Q: What is the target, and where does the binder sit?

A: It is an HD domain-containing protein from Terrilactibacillus, possibly just one domain of it. The binder, a nanobody, covers a site made of helices and an aromatic-rich loop. Every structure and outcome here is a computer prediction, with no binding measurement behind it.

Q: Both chains are numbered sequentially, without an antibody numbering scheme. The target is: MEVNLMLNKMETLSRDERFDLLLNQLREHDFYTFSHSVNVANLCTDFCRYLNISMETRLSIVDAFLLHDIGYLYVDADLLVKTDRLTPKEEEEVSNHVLYGEEIINTYLNDVPIDRSIILLHHENINGSGYPFYYKKDKIPYYCRMLRIIKDYDLMIHPRYTKNKYTQEEALRELTQFVDVYYDKELVHLFIHYVISKSIQVS

The starting nanobody, and initial running best, is: QVQLVESGGGLVQPGGRLRLSCAASGFSFSRYAMQWYRQSPGTERELVAAISPGGSFTDYGDSVKGRFTISRDNAKTTVYLEMNSLKPEDTATYYCSANGGPFRYWGRGTQVTVSS

Folding the sequences together gives this model.
């Protein structure tokens, strides 16, 4: 399946064919992570539009959003679907997808201007408890702070089949509970307003 | 067993230069992000520099940006800190760390003293 067919409704310019190759490999490796990556890219782009972020800026970052979890290609697929608690070593391996993602970009997309900070820093927490650099809010770029919220929102409302699904209201409550721990306070408030405004428009 | 051994510290005049090294062993060095931190007595540890496993992402603390350069040699399992235009406020114990997912390992540190 061509990635561009799944992204036709996104504001995108032509995309390097190597993107299709990598994302199809991710799809074969773990369909859930592929689906999540597409959902997150679409959601981040629509949220950026809601915030009146320019098309130029949105286009400069959308590929990084789309590839944020590409590092899971280097994590054993059986580990990604494991239902038992992960051992500390297994948790380290899964968490290293942020580092593997940068390696994949350097190997296959070295000549493409992809914001590596989005790949590397999307698991950093506002209070410094995240990884891989233990950055606090002031060292975490704005779009990394945004992605941190939206990726967790998508995981909550579209979980793997082995996990319980959150309602929209439950997911927004969870985001609010961890403001200033995991999530940027101002961005959570903006995201909640965005989600609610989309719900009102549809109904 | 993870080991990180810093070297290259010492006494230097203001405006001088030093090169710190951190030799690593006991883990798959090329898969780890590396950082330099520093700490003076009575202060918190301060980020100095960070580098990704492949070396394509580097970052610096505001007080050292433009003066310090982090690099790594994965074949030698060593991370470096080139320090130029040294100032008395750069006086500290410098630590390297290896970061793998949520886990971090620290070296014992090397002293840098900038004094006339």
């Amino acid at each position: 399946m061509e990635v561009n067919l799944m992204l036709n409704k996104m504001e995108t310019l032509s995309r390097d064919e190597r993107f299709d190759l990598l994302l199809n490999q991710l799809r074969e490796h773990d369909f859930y992570t592929f689906s999540h990556s597409v959902n997150v890219a679409n959601l981040c782009t629509d949220f950026c539009r809601y915030l009146n972020i320019s098309m130029e800026t949105r286009l400069s970052i959308v590929d990084a959003f789309l590839l944020h979890d590409i590092g899971y290609l280097y994590v054993d697929a059986d580990l990604l679907v494991k239902t038992d608690r992960l051992t500390p070593k297994e948790e380290e391996e899964v968490s290293n997808h942020v580092l593997y993602g940068e390696e994949i970009i350097n190997t296959y997309l070295n000549d493409v201007p992809i914001d590596r900070s989005i790949i590397l820093l999307h698991h950093e927490n506002i209070n410094g408890s995240g990884y891989p650099f233990y950055y606090k809010k002031d060292k975490i770029p704005y779009y990394c702070r945004m992605l941190r919220i939206i990726k967790d929102y998508d995981l909550m409302i579209h979980p793997r089949y082995t996990k319980n699904k959150y309602t929209q209201e439950e997911a927004l409550r969870e985001l609010t509970q961890f403001v200033d721990v995991y999530y940027d306070k101002e961005l959570v408030h903006l995201f909640i307003h965005y989600v609610i405004s989309k719900s009102i428009q549809v109904s | 067993q993870v080991q990180l051994v810093e070297s290259g510290g010492g006494l230097v005049q203001p405006g001088g230069r030093l090169r710190l090294s951190c030799a690593a062993s006991g883990f798959s060095f090329s898969r780890y992000a590396m950082q330099w931190y520093r700490q003076s007595p009575g202060t918190e540890r301060e980020l100095v520099a960070a580098i990704s496993p492949g070396g394509s992402f580097t970052d610096y603390g505001d007080s050292v940006k433009g003066r310090f350069t982090i690099s790594r040699d994965n074949a030698k399992t060593t991370v470096y800190l080139e320090m130029n235009s040294l100032k008395p406020e750069d006086t500290a114990t410098y630590y390297c760390s290896a970061n793998g997912g949520p886990f971090r390992y620290w070296g014992r540190g090397t002293q840098v003293t900038v004094s006339s």

The first trial changes binder Phe57 to Tyr, in CDR2. What happens?

A: Predicted affinity is about the same. Phe57 lies against target Ser117, Leu120 and Phe133. Tyrosine keeps the Leu120 and Phe133 contacts, loses Ser117 and hydrogen-bonds to target Tyr135, for no net benefit. Phenylalanine stays.

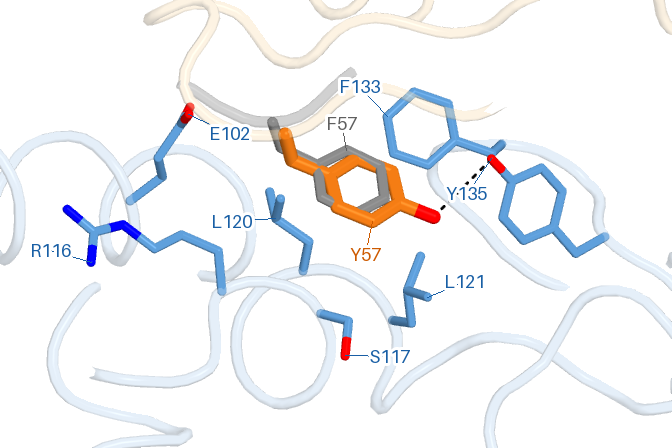
Phe57 to Tyr near target Leu120, Phe133 and Tyr135, with the old side chain gray, the new one orange and target residues blue. These views use one predicted model apiece and draw its polar contacts as dashes; a bond that most other predictions lack is treated as absent in the text.

Q: What about binder Asn99 to Asp, in CDR3?

A: Predicted affinity is much lower, and the binder cannot be placed reliably. Asn99 hydrogen-bonds to the backbone of target Pro132. Aspartate is similar in shape but charged and lacks the amide donor, so it probably cannot serve a backbone carbonyl.

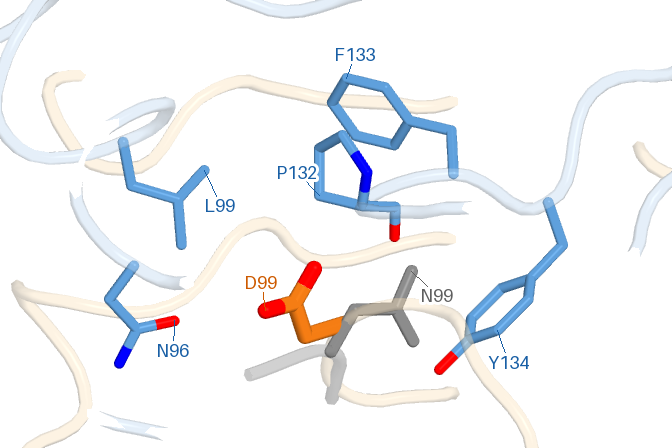
Asn99 to Asp, overlaid on the earlier pose, with target Pro132 and Phe133.

Q: And binder Arg104 to Phe, also in CDR3?

A: This gives far lower predicted affinity and an uncertain binding position. Arg104 rests against target Tyr134. An aromatic partner for tyrosine sounds reasonable, but arginine's charge or reach may matter more.

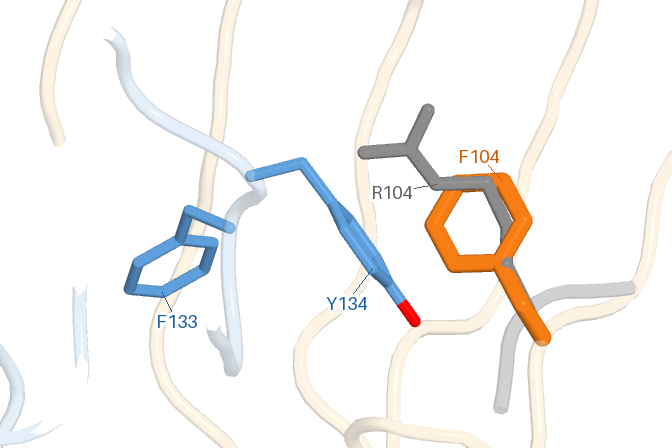
Arg104 to Phe, overlaid on the earlier pose, with target Phe133 and Tyr134.

Q: How does binder Phe57 to His fare?

A: Predicted affinity is essentially unchanged. Histidine retains target Leu120 and Phe133, loses Ser117 and hydrogen-bonds to Tyr135. Binder Ser56 and Asp59 lose their hydrogen bonds to target Asn106 and Tyr135 respectively, while fitting closer to Glu102 and Lys139. Gains and losses seem to cancel, and Phe57 remains.

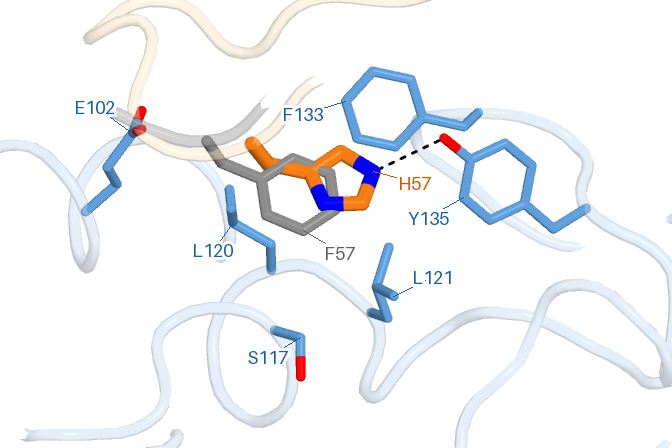
Phe57 to His beside target Leu120, Phe133 and Tyr135.

Q: What does binder Arg31 to Tyr do in CDR1?

A: It leaves predicted affinity lower. Both side chains lean on target Tyr100, so the contacts do not explain the drop. Arginine's positive charge may suit the nearby target Glu103.

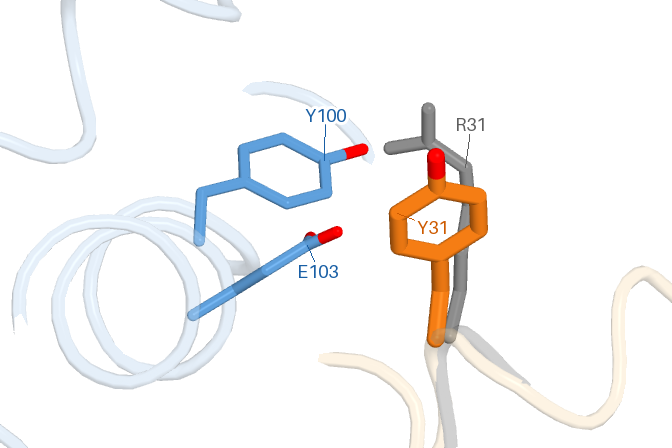
Arg31 to Tyr with target Tyr100 and Glu103.

Q: Next is binder Gly101 to Asp, in CDR3.

A: Predicted affinity is sharply lower, with no dependable model of the complex. The Gly101 backbone hydrogen-bonds to target Asn96. A side chain could crowd that close approach, and a negative one could be repelled by target Glu92.

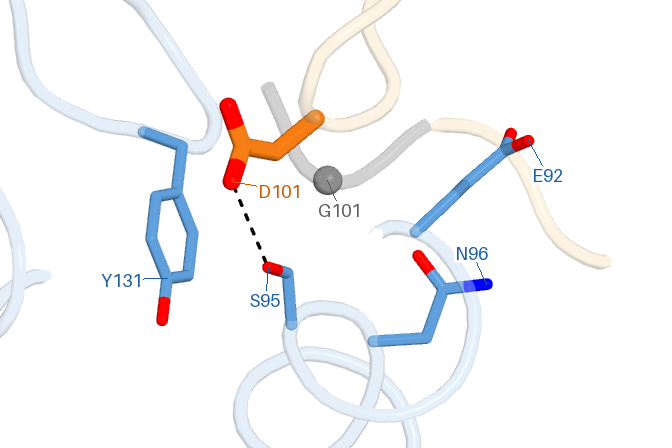
Gly101 to Asp near target Glu92, Ser95 and Asn96.

Q: What comes of binder Arg104 to Met?

A: Much lower predicted affinity. Methionine still lies against target Tyr134 and even adds a hydrogen bond to it from its own backbone, so contacts alone give no explanation. Both methionine and phenylalanine remove the positive guanidinium group, which suggests that greasy contact is not enough here.

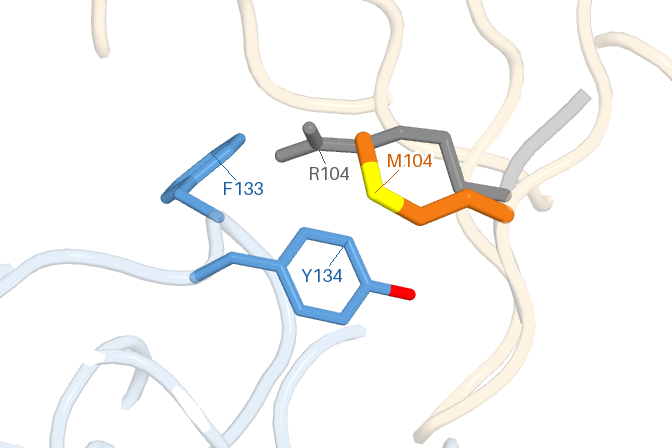
Arg104 to Met beside target Phe133 and Tyr134.

Q: And binder Gly100 to Gln, in CDR3?

A: Predicted affinity is far lower, and the binder's placement becomes unreliable. Gly100 only grazes target Glu92 and Asn96. Its value may lie in taking little room, or in allowing a backbone bend that other residues resist.

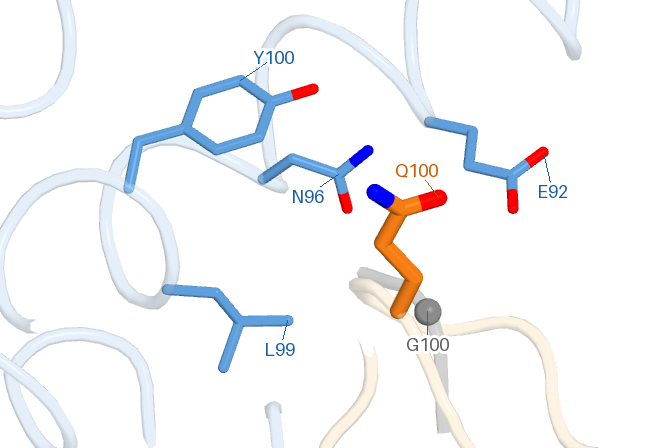
Gly100 to Gln among target Glu92, Asn96, Leu99 and Tyr100.

Q: How about binder Tyr32 to Leu, in CDR1?

A: Here predicted affinity is much lower, and no trustworthy arrangement emerges. Tyr32 hydrogen-bonds to target Glu92. Leucine has no hydroxyl for that bond, and no flat ring, which may help support the binder's loops.

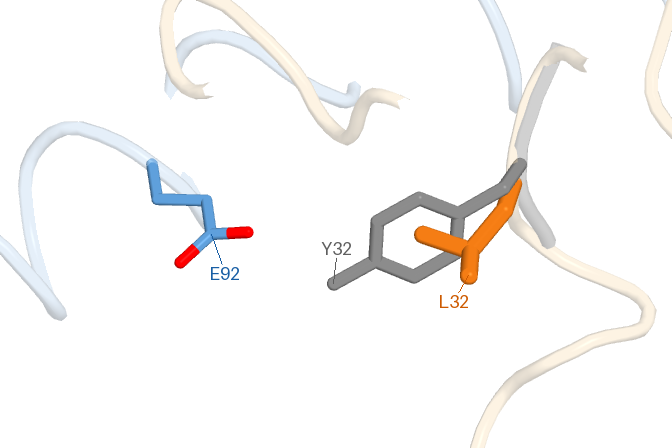
Tyr32 to Leu with target Glu92.

Q: What follows from binder Phe57 to Val?

A: The predicted affinity is far lower, with the binding position left in doubt. Valine is hydrophobic but probably too short to span target Ser117, Leu120 and Phe133. Since tyrosine and histidine are tolerated, a flat ring appears to matter more than hydrophobicity alone.

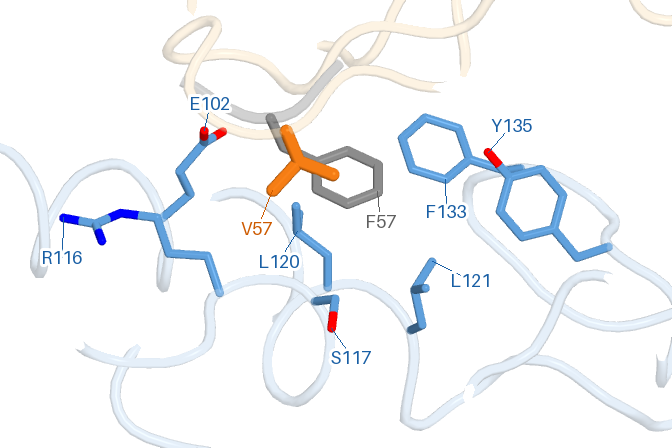
Phe57 to Val near target Ser117, Leu120 and Phe133.

Q: And binder Ser52 to Tyr, in CDR2?

A: Predicted affinity ends up much lower, without a credible placement. Ser52 hydrogen-bonds to target Glu102. Tyrosine also has a hydroxyl, but holds it much farther out, on a ring that likely does not fit.

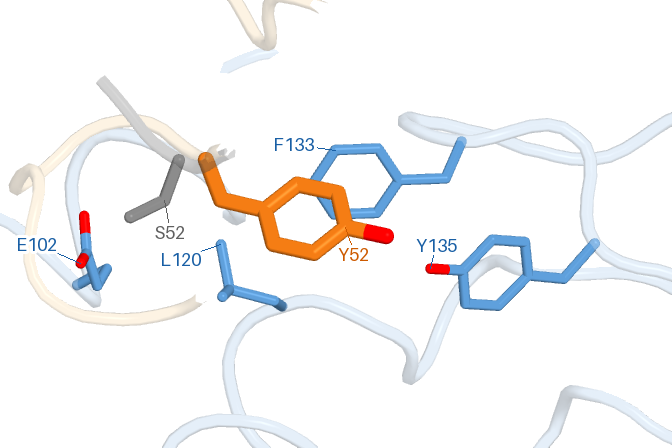
Ser52 to Tyr, overlaid on the earlier pose, with target Glu102, Leu120 and Phe133.

Q: What happens with binder Phe103 to Thr, in CDR3?

A: Predicted affinity is much higher. Phe103 lies against target Pro88 and Glu92, and its backbone hydrogen-bonds to Tyr134. Threonine trades these for a hydrogen bond to Glu92, while binder Pro102 gains contact with target Ser95. A small hydroxyl side chain plausibly suits the carboxylate better than a bulky nonpolar ring. This becomes the running best.

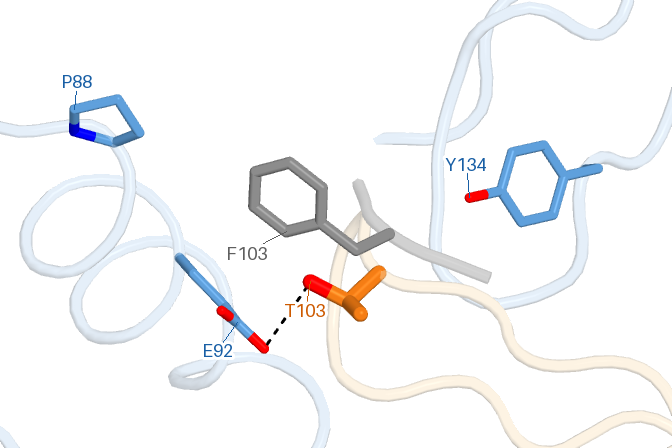
Phe103 to Thr beside target Pro88, Glu92 and Tyr134.

Q: With Thr103 in place, what does binder Phe57 to Tyr do?

A: There is little change in predicted affinity. Tyrosine keeps target Ser117, Leu120 and Phe133 and hydrogen-bonds to Tyr135, but binder Asp59 loses its own bond to Tyr135. One partner seems simply to replace another, so Phe57 is retained.

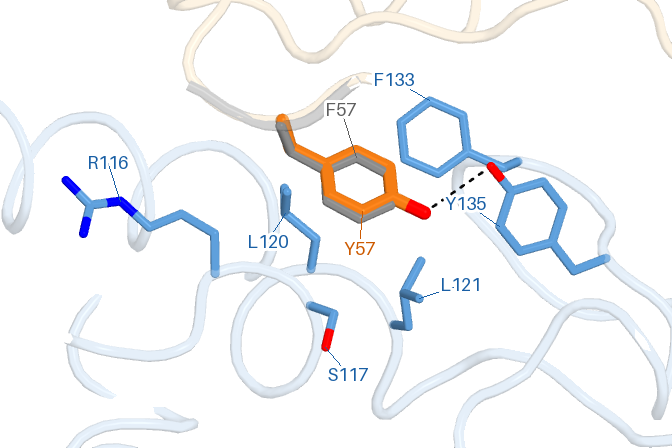
Phe57 to Tyr with target Ser117, Leu120, Phe133 and Tyr135.

Q: And binder Pro102 to Lys, in CDR3?

A: This makes predicted affinity higher. Like proline, lysine touches target Ser95 and Tyr131 and hydrogen-bonds through its backbone to Tyr134. It adds a backbone hydrogen bond to Ser95, and binder Thr103 settles against target Glu92. The gain may come from the backbone NH that proline lacks. Nearby glutamates could also favor the charge, though no salt bridge to Lys102 appears. The running best now carries Lys102 and Thr103.

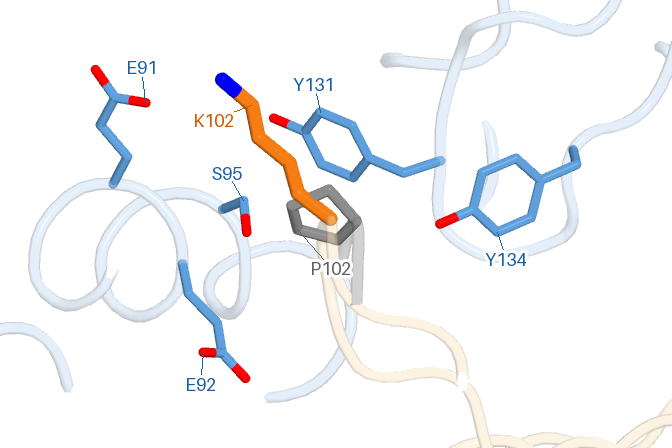
Pro102 to Lys among target Glu91, Glu92, Ser95, Tyr131 and Tyr134.

Q: What about binder Asn99 to Ile?

A: Predicted affinity is far lower. Isoleucine touches target Pro132 and Phe133 but loses the hydrogen bond to the Pro132 backbone. Binder Lys102 and Thr103 gain backbone hydrogen bonds to target Glu92, though Thr103 fits less closely against it. Together with the aspartate result, this suggests a need for a side-chain donor at position 99.

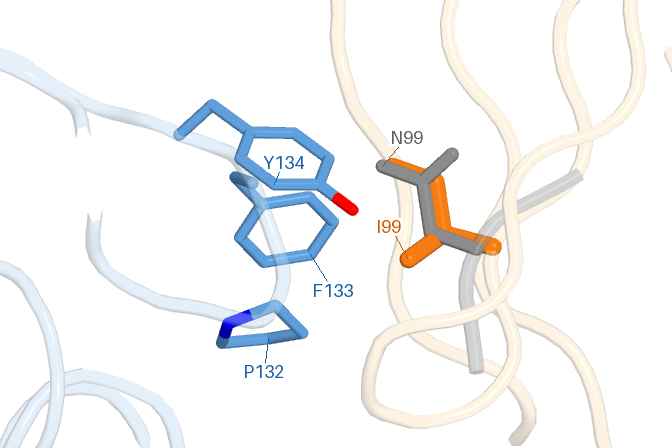
Asn99 to Ile beside target Pro132, Phe133 and Tyr134.

Q: How does binder Tyr32 to Pro turn out?

A: It yields much lower predicted affinity. In the running best, Tyr32 only brushes target Glu92, and proline makes no lasting target contact. Neighboring binder Arg31 loses both its contact with target Tyr100 and a salt bridge it has by now formed with Glu103. Considering leucine too, the tyrosine may matter largely by holding CDR1 in shape.

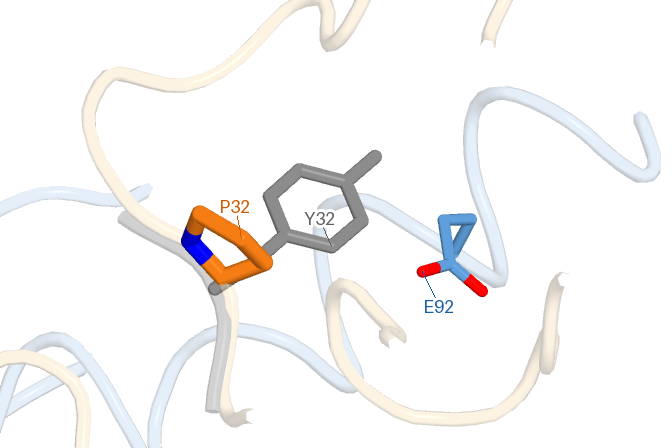
Tyr32 to Pro with target Glu92.

Q: And binder Ser56 to Leu, in CDR2?

A: Predicted affinity is lower. Ser56 hydrogen-bonds to target Glu102, Asn106 and Arg116, with its backbone also bonding to Glu102. Leucine merely rests against Asn106 and Arg116, and binder Ser52 loses contact with target Leu120. This polar patch apparently prefers a hydroxyl to a hydrocarbon.

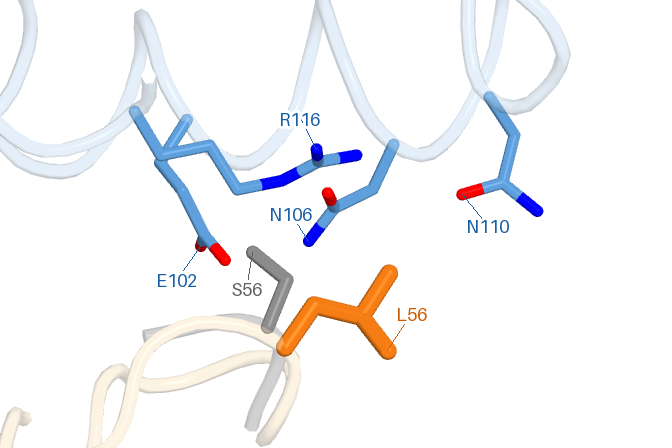
Ser56 to Leu near target Glu102, Asn106 and Arg116.

Q: Which design is best overall?

A: The one combining Phe103 to Thr with Pro102 to Lys. Its predicted affinity is much higher than the starting nanobody's, and its interface is modelled with confidence. Its sequence is: QVQLVESGGGLVQPGGRLRLSCAASGFSFSRYAMQWYRQSPGTERELVAAISPGGSFTDYGDSVKGRFTISRDNAKTTVYLEMNSLKPEDTATYYCSANGGKTRYWGRGTQVTVSS

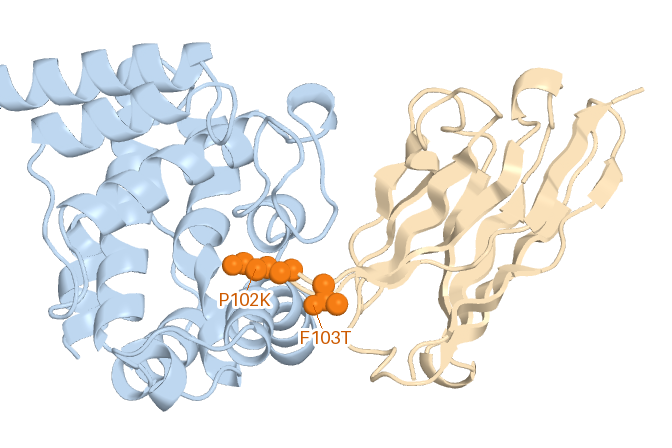
The whole final complex, with the target pale blue, the binder pale orange and the changed side chains, Lys102 and Thr103, as orange spheres.

Q: What does this target want from a binder?

A: The predictions favor enclosing target Phe133 with binder Ala33, Gln35, Ala50 and a flat ring at position 57, where Phe, Tyr and His perform alike. Along the same target loop, they favor a donor at binder position 99 for the Pro132 backbone, and Arg104 against Tyr134. Binder Asp59 links to target Tyr135 and Lys139, although no trial replaces it.

On the helices, they favor small hydroxyl side chains facing glutamates: binder Ser52 and Ser56 at target Glu102, and binder Thr103 at target Glu92. Binder Lys102 suits target Ser95 and Tyr131, and binder Arg31, apparently supported by Tyr32, suits target Tyr100 and Glu103.

The predictions disfavor replacing binder Gly100 or Gly101, putting aspartate at 99, removing the ring at 32 or 57, and exchanging the polar or charged residues at 31, 52, 56, 99 and 104 for aromatic or greasy ones.